Interviewer: The target is the CRISPR-associated endoribonuclease Cas2 from Fusobacterium.

Target sequence: MRLLIMFDLPMNDNFEKKEYREFRHFLIENGFLMLQYSVYTRICTNQAMADNYIKKIENYIPTDGSIRGLIITEKQYEKMKIFLGKKSKQESIITDKKMIIF

Starting binder sequence: SEEKEKIKKRLKKNMKKAFEEMQKLINKGEASKEDVLGVWKLVFELQEDYGVDFSEEYEKAKKRAEKNEDAKKIFEEIKKVKEEVLN

This is the structural model for those sequences.
């Protein structure tokens, strides 16, 4: 199973920017992977593991904004459709398949 | 301290996994430039905030930029992201 975390956190002042930066680092520290800018995923082997990460996120309450969590199956995750804008696709898509980030 | 070193090691391990997942999207033609830059933003933030060393990964990206025009274009933007995080 996979835990999806989606968030919309304000960055209007230095405190909010710090909160936002720390929340993303907390997700990385706990084994979440960035799927896209405000969407992170974590593989969980069972419900108890997923519940443990949900509790950790509940303890990380933002001052403002929202955090949403959803548990899905690996099959549902693999079926995820990615819709890319036609203009963005031409300008923002990485076109060289040999480009290895690491 | 020993706890700081554990956190740095865990952050580096988990970011390497994030790069691997992003590479899968790149190979499928499903990675946007913003997503790639977002991963690099996290790298520079972790270096700044926790002292996690990603210098090898940065140098690999730089070397690829020397060999490939698309890699060169994205690396110029990666450098901009680095400057933005450090400022």
């Amino acid at each position: 199973m996979r835990l999806l975390i989606m968030f919309d956190l304000p960055m209007n002042d230095n405190f909010e920017k710090k909160e936002y930066r720390e929340f993303r680092h907390f997700l990385i520290e706990n084994g979440f992977l960035m799927l896209q800018y405000s969407v992170y995923t974590r593989i969980c082997t069972n419900q108890a593991m997923a519940d443990n990460y949900i509790k950790k996120i509940e303890n990380y309450i933002p001052t403002d904004g929202s955090i949403r969590g959803l548990i899905i199956t690996e099959k549902q995750y693999e079926k995820m459709k990615i819709f890319l804008g036609k203009k963005s696709k031409q300008e923002s898509i990485i076109t060289d398949k040999k480009m290895i980030i690491f | 301290s020993e706890e700081k070193e554990k956190i740095k090691k865990r952050l580096k391990k988990n970011m390497k996994k994030a790069f691997e997942e992003m590479q899968k999207l790149i190979n499928k033609g499903e990675a946007s430039k913003e997503d790639v830059l977002g991963v690099w933003k996290l790298v520079f933030e972790l270096q700044e905030d926790y002292g996690v060393d990603f210098s090898e990964e940065y140098e690999k990206a730089k070397k690829r930029a020397e060999k490939n025009e698309d890699a060169k274009k994205i690396f110029e933007e990666i450098k901009k992201v680095k400057e933005e995080v450090l400022n």

Designer: All structures and binding outcomes here are computational estimates, and none has been measured.

Interviewer: What does Q23M do in the binder's first helix?

Designer: It is predicted to be deleterious. Methionine replaces a hydrogen-bonding amide with a flexible, nonpolar side chain. Neither version has a reliable placement on Cas2, so contacts cannot explain the decline.

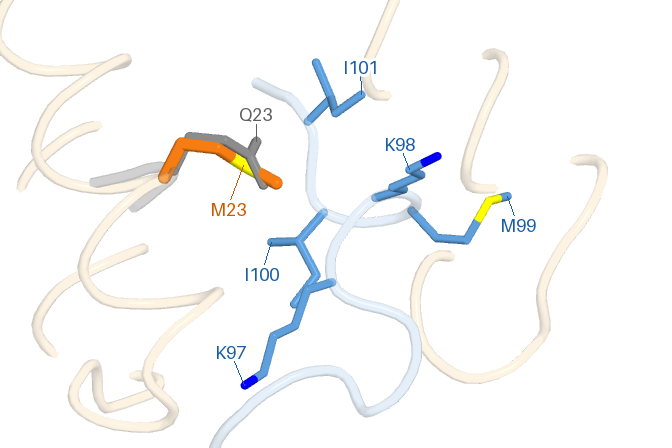
Q23M near target residues K97 to I101, with the old side chain in gray, the new one in orange and the target's residues in blue. Throughout, dashed lines are the polar contacts of just the one model drawn; only those that persist from model to model count as bonds in the text.

Interviewer: And L46A+D49E, in helix 2?

Designer: That variant scores below the starting design. It trims a hydrophobic side chain and lengthens an acidic one. The binder's position remains uncertain, and the effects of the mutations cannot be separated.

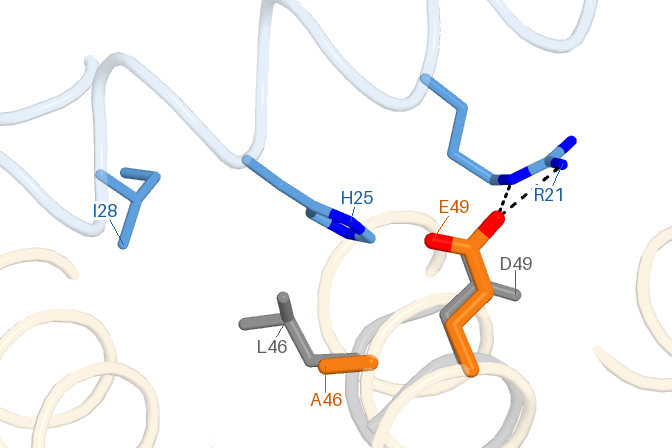
L46A+D49E with target residues R21, H25 and I28.

Interviewer: How does I26L+N27I fare?

Designer: The pair is predicted to be harmful. It shifts a side-chain branch and makes this stretch of helix 1 more hydrophobic, but no dependable docking emerges.

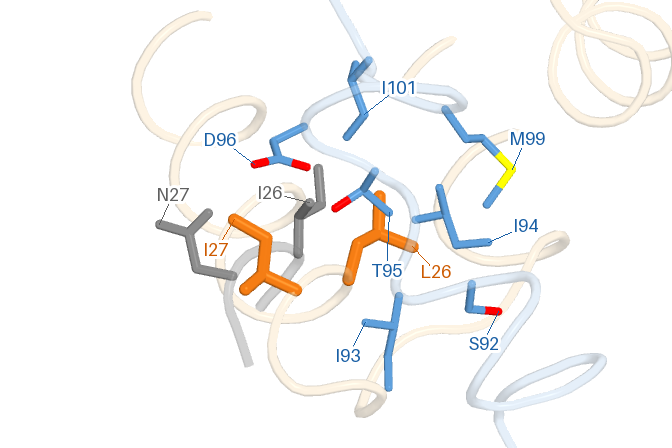
I26L+N27I near target residues including I94, M99 and I101.

Interviewer: What about I26Y+R64F?

Designer: It also scores below the start. Helices 1 and 3 each gain an aromatic ring, and a positive charge disappears. There is still no trustworthy interface to interpret.

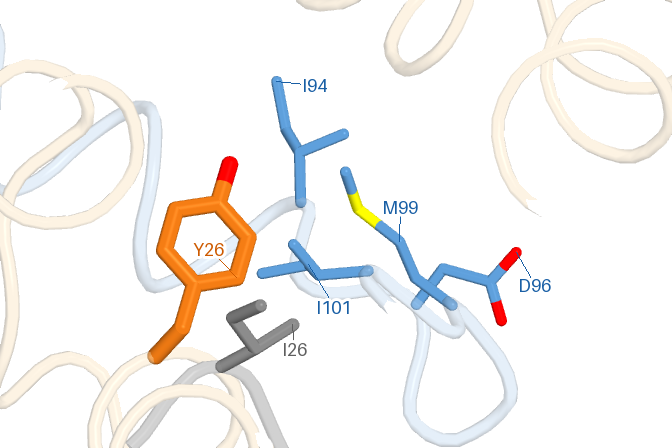
I26Y with target residues I94, D96, M99 and I101.

Interviewer: What happens with L11I?

Designer: It is predicted to be deleterious. Isoleucine branches closer to the backbone and generally suits helices less well than leucine. That might matter in helix 1, though the placement is too uncertain to say more.

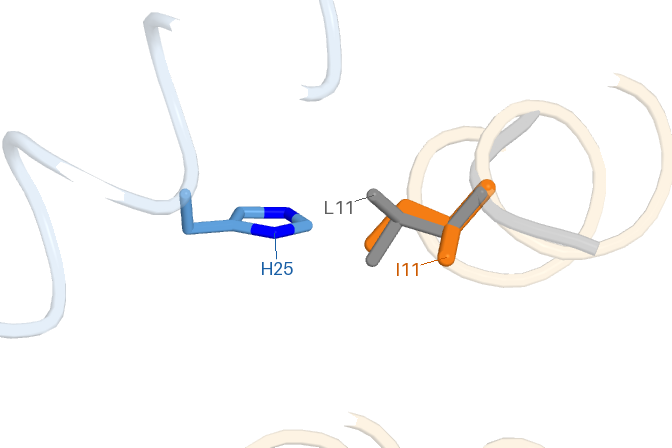
L11I near target H25, with the old binder laid onto the new pose.

Interviewer: And G29H+D49Q?

Designer: This variant is predicted to be harmful, so the start remains the working design. A loop loses a flexible glycine and helix 2 loses a negative charge, without the binder settling into a clear position.

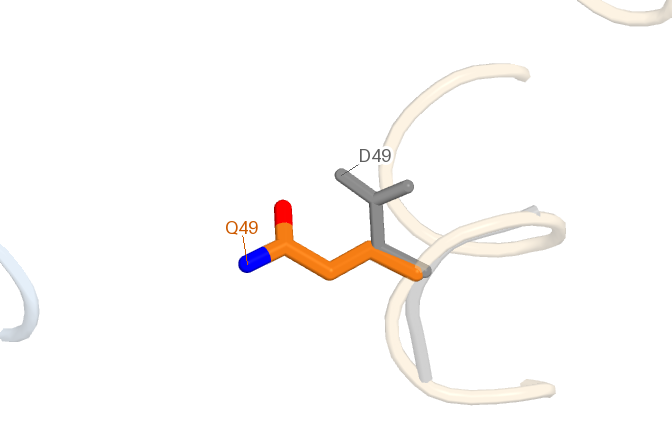
D49Q with the old binder laid onto the new pose and no target residue close enough to draw.

Interviewer: What does D35P do?

Designer: The modelled interface improves greatly, and this becomes the working design. The binder now docks in a well-defined way, although its P35 only grazes target M34, L35 and Q36. Proline may steady the beginning of helix 2, or removing aspartate may spare a charge an unfavorable place beside hydrophobic residues. Such light contact alone does not explain the gain.

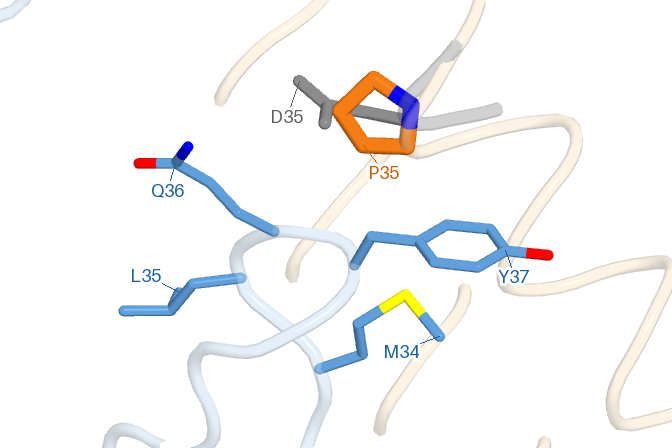
D35P with target residues M34, L35, Q36 and Y37.

Interviewer: How about F19M, in helix 1?

Designer: It is predicted to be beneficial and is carried forward. Binder F19 lies against target I101 and F102, whereas methionine meets only F102. Binder M22 shifts from target I101 to F102, and binder Q23 gains contact with that same phenylalanine, including a hydrogen bond to its backbone. Binder E57 loses contact with it. Flexible methionine may let the target's tail settle more comfortably against helix 1.

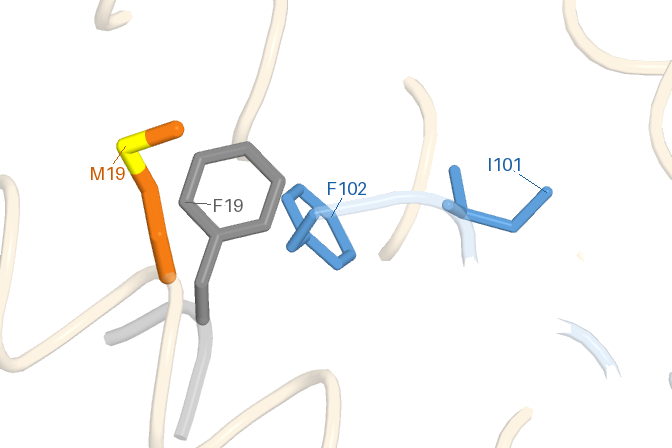
F19M with target residues I101 and F102.

Interviewer: What comes of V36A?

Designer: It scores far below the working design. Binder V36, in helix 2, nestles against target I94 and F102, and with alanine the docking becomes unreliable. In this sequence, valine's extra bulk appears to support the fit.

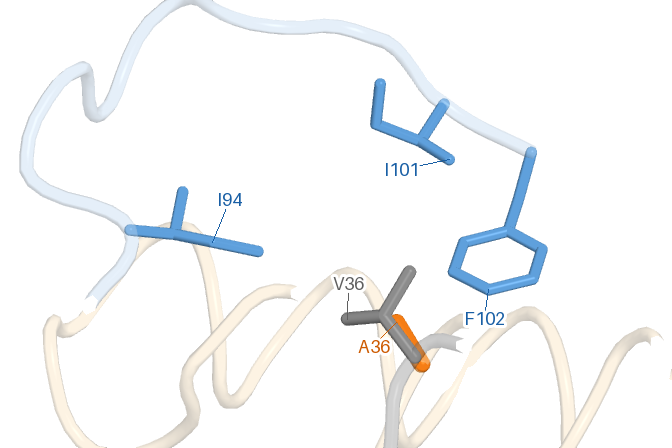
V36A laid onto the earlier design's pose, with target residues I94, I101 and F102.

Interviewer: And the charge reversal K41E?

Designer: It is predicted to be helpful and joins the working design. Binder K41 holds a positive charge close to target R24, which is also positive. Glutamate removes that pairing and forms a hydrogen bond with target Y37. Both the relief of repulsion and the new bond plausibly contribute.

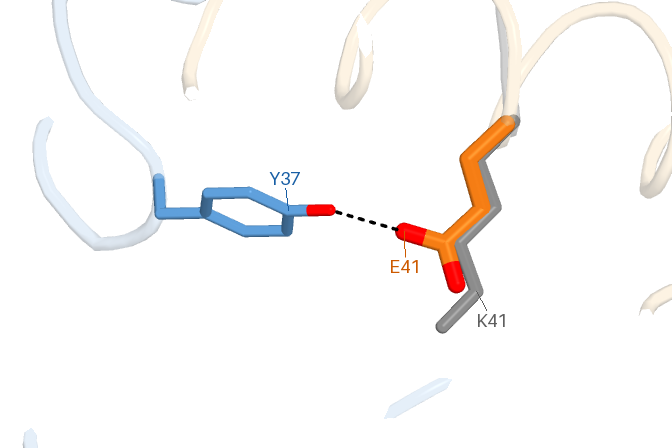
K41E with target residue Y37.

Interviewer: Further along helix 2, what does D49S do?

Designer: The modelled interface deteriorates sharply. Binder D49 forms a salt bridge with target R21 and rests against target H25. Serine, shorter and uncharged, loses the bridge and only brushes the histidine. This suggests that the position needs aspartate's charge and reach.

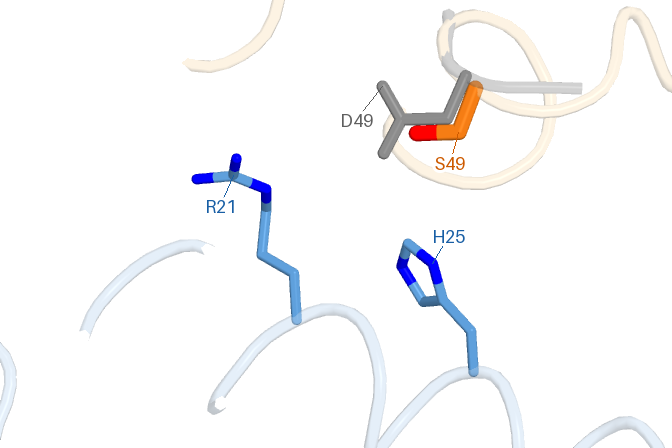
D49S with target residues R21 and H25.

Interviewer: What about L42R?

Designer: It is predicted to be strongly deleterious. Binder L42 sits among target R24, I28, M34 and Y40, and with arginine the binder no longer docks convincingly. A long, charged side chain probably fits poorly in this largely hydrophobic patch, especially beside another arginine.

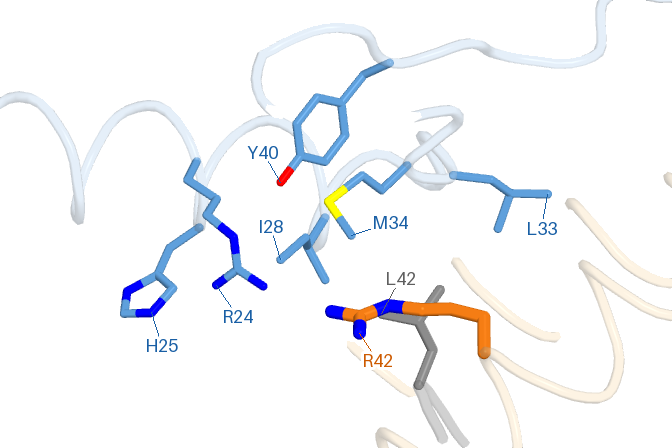
L42R among target residues including R24, I28, M34 and Y40.

Interviewer: How does L25I+V36A fare?

Designer: It scores above the working design, and both mutations are kept. Binder position 25 only skims target L35, before and after. Binder A36 meets target I101 and F102, where valine meets I94 and F102. Binder R64 gains a hydrogen bond to the backbone of target I101. Meanwhile, binder I26 loses its packing against target I94 and F102, as does binder E34 against target Y37.

Interviewer: How does that square with V36A alone?

Designer: Its effect evidently depends on the surrounding sequence, perhaps through a different seating of the target's tail. Both L25I and K41E are present this time, and L25I is never tried alone, so no single mutation can take the credit.

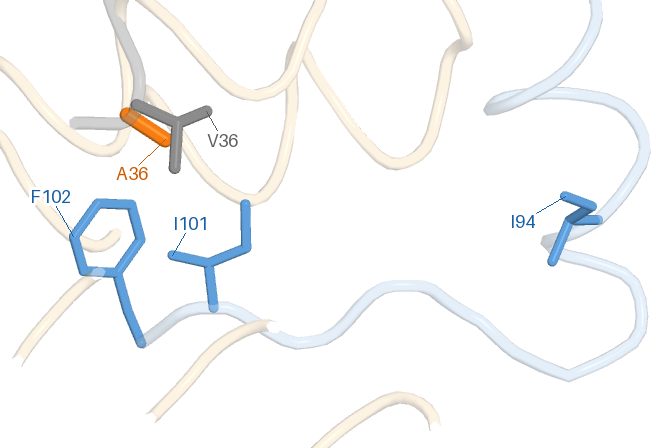
V36A with target residues I94, I101 and F102.

Interviewer: What happens with Y50T?

Designer: It is predicted to be very harmful. Binder Y50 leans against target H25, while threonine makes no lasting contact with Cas2. Binder E45 also loses its packing and hydrogen bond with that histidine, and binder E34 loses its backbone hydrogen bond to target Y37. New links, from binder S32 to target G85 and binder E41 to target R24, do not compensate. The aromatic ring may help hold helix 2 in position.

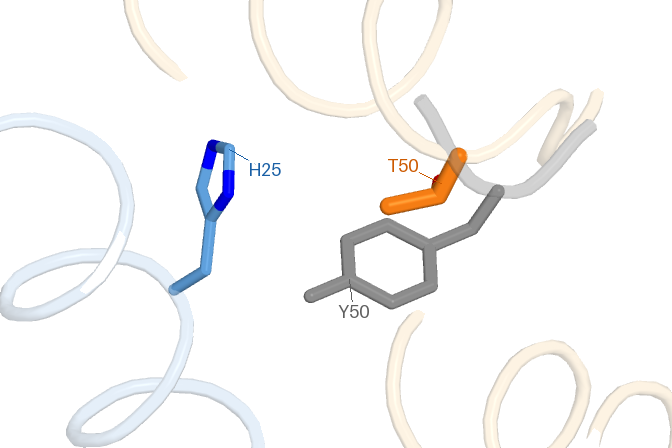
Y50T with target residue H25.

Interviewer: And Q23F?

Designer: That variant scores far below the working design. Binder Q23 hydrogen-bonds to the backbone of target M99, I101 and F102. Phenylalanine lies against target K98, M99 and F102, but its ring cannot make those bonds. Other contacts rearrange: binder R64 switches its hydrogen bond from target I101 to M99, and binder I74 loses target M99. The tail's exposed backbone seems to need a polar partner, which also fits Q23M, though that variant offers no reliable structure.

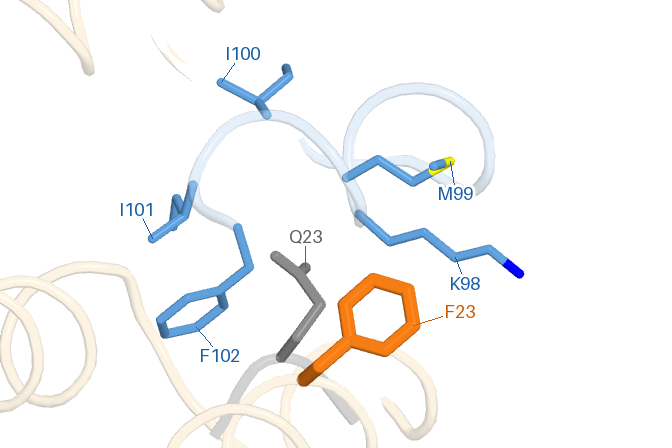
Q23F with target residues K98 to F102.

Interviewer: What does G38F do?

Designer: The modelled interface deteriorates markedly. Binder G38 makes only faint contact with target M34 and Y37, and phenylalanine presses against both. Binder E41 gains a salt bridge to target R24, but binder E34 loses its backbone hydrogen bond to target Y37. Despite the added contact, the ring may obstruct a close approach that glycine allows.

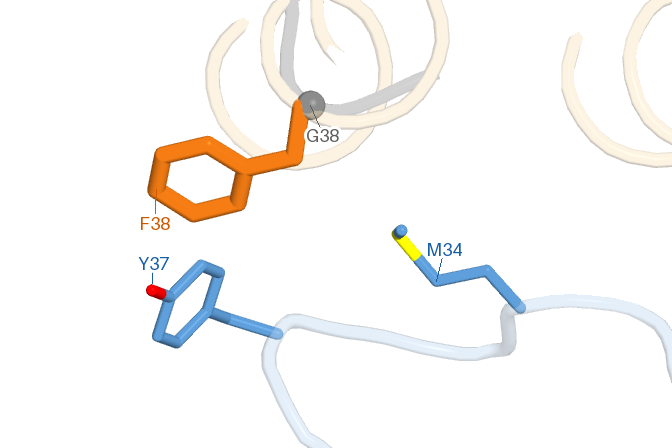
G38F with target residues M34 and Y37.

Interviewer: How about L11N?

Designer: It is predicted to be highly deleterious. Binder L11 fits against target I28 and E29, which asparagine hardly reaches. The backbone hydrogen bond from binder E34 to target Y37 disappears too. A polar amide is probably a poor partner for the target's isoleucine, and the earlier L11I result hints that shape matters as well.

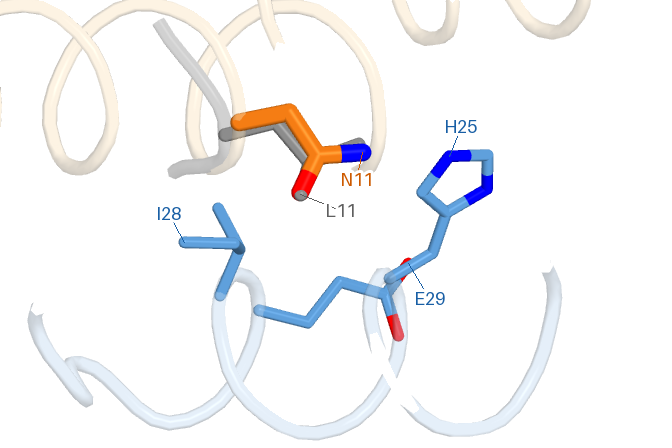
L11N with target residues H25, I28 and E29.

Interviewer: What about E30D, in the loop after helix 1?

Designer: It is predicted to be neutral, and the working design keeps E30. Either acid rests against target I82, so this contact appears to tolerate a shorter side chain.

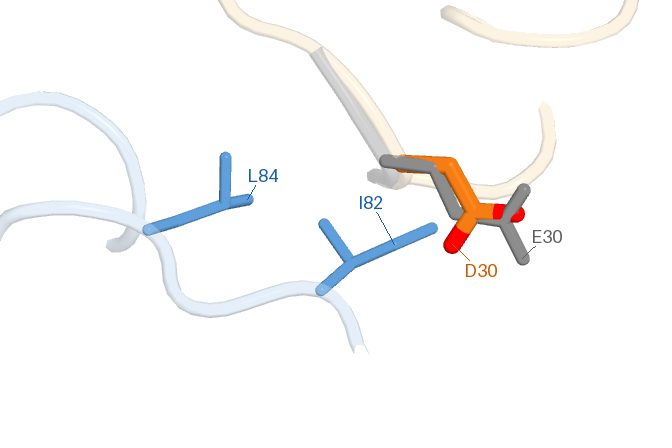
E30D with target residues I82 and L84.

Interviewer: And A36G+Y50G?

Designer: The pair scores far below the working design, and the docking becomes uncertain. It removes both the binder's methyl group against target I101 and F102 and its ring against target H25. The glycines may also loosen helix 2. Y50T suggests that losing the tyrosine could be enough, but each mutation's share is unknown.

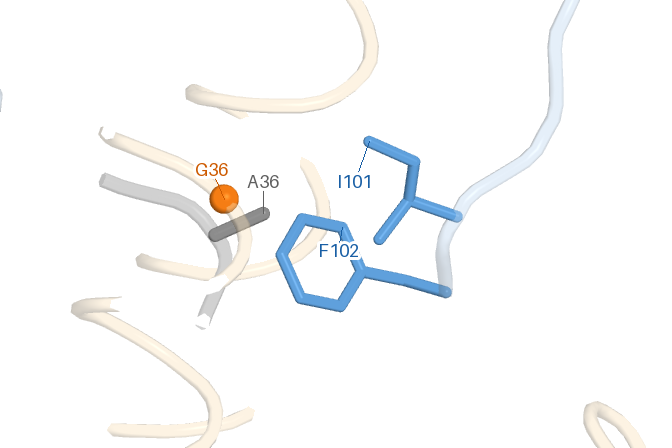
A36G with target residues I101 and F102.

Interviewer: Which design comes out best overall?

Designer: The one carrying F19M+L25I+D35P+V36A+K41E. It scores far above the start, and its interface is predicted with confidence.

Final sequence: SEEKEKIKKRLKKNMKKAMEEMQKIINKGEASKEPALGVWELVFELQEDYGVDFSEEYEKAKKRAEKNEDAKKIFEEIKKVKEEVLN

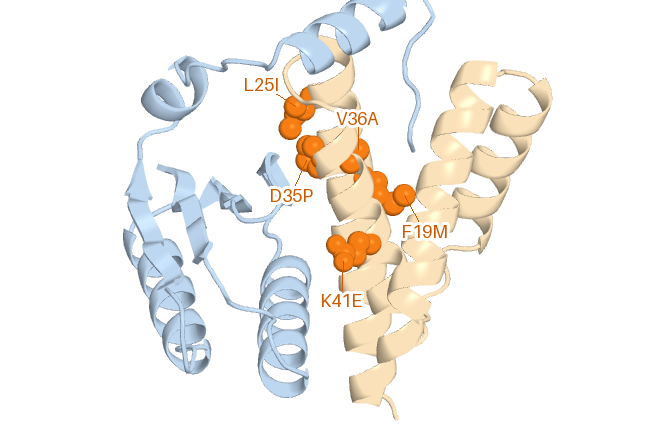
The whole final complex, with the target in pale blue, the binder in pale orange and the side chains that differ from the start as orange spheres.

Interviewer: What does this target want from a binder?

Designer: The predictions favor a hydrophobic center with polar partners around it. Binder L11, M15 and L42 cover target I28, while binder V39 and L42 meet target M34. Alongside, they favor acids on helix 2: binder E45 and D49 pair with target R24 and R21 respectively, and glutamate is preferred to lysine at binder position 41. Binder Y50 supplies a ring against target H25.

At the target's tail, they favor both nonpolar packing and hydrogen bonds. Binder M19, M22, A36 and W40 surround target F102, while binder Q23, W40 and R64 bond to the tail's backbone. Several of these positions are never mutated alone, so their roles rest on the modelled contacts. Early in helix 2, the preference is for proline at 35 and glycine at 38, with alanine at 36 favored only in the company of binder I25 and E41.

The predictions argue against putting positive charge at binder positions 41 or 42, adding bulk at 38, or making 23 nonpolar. They also disfavor giving up the leucine at 11, the acid at 49 or the aromatic ring at 50.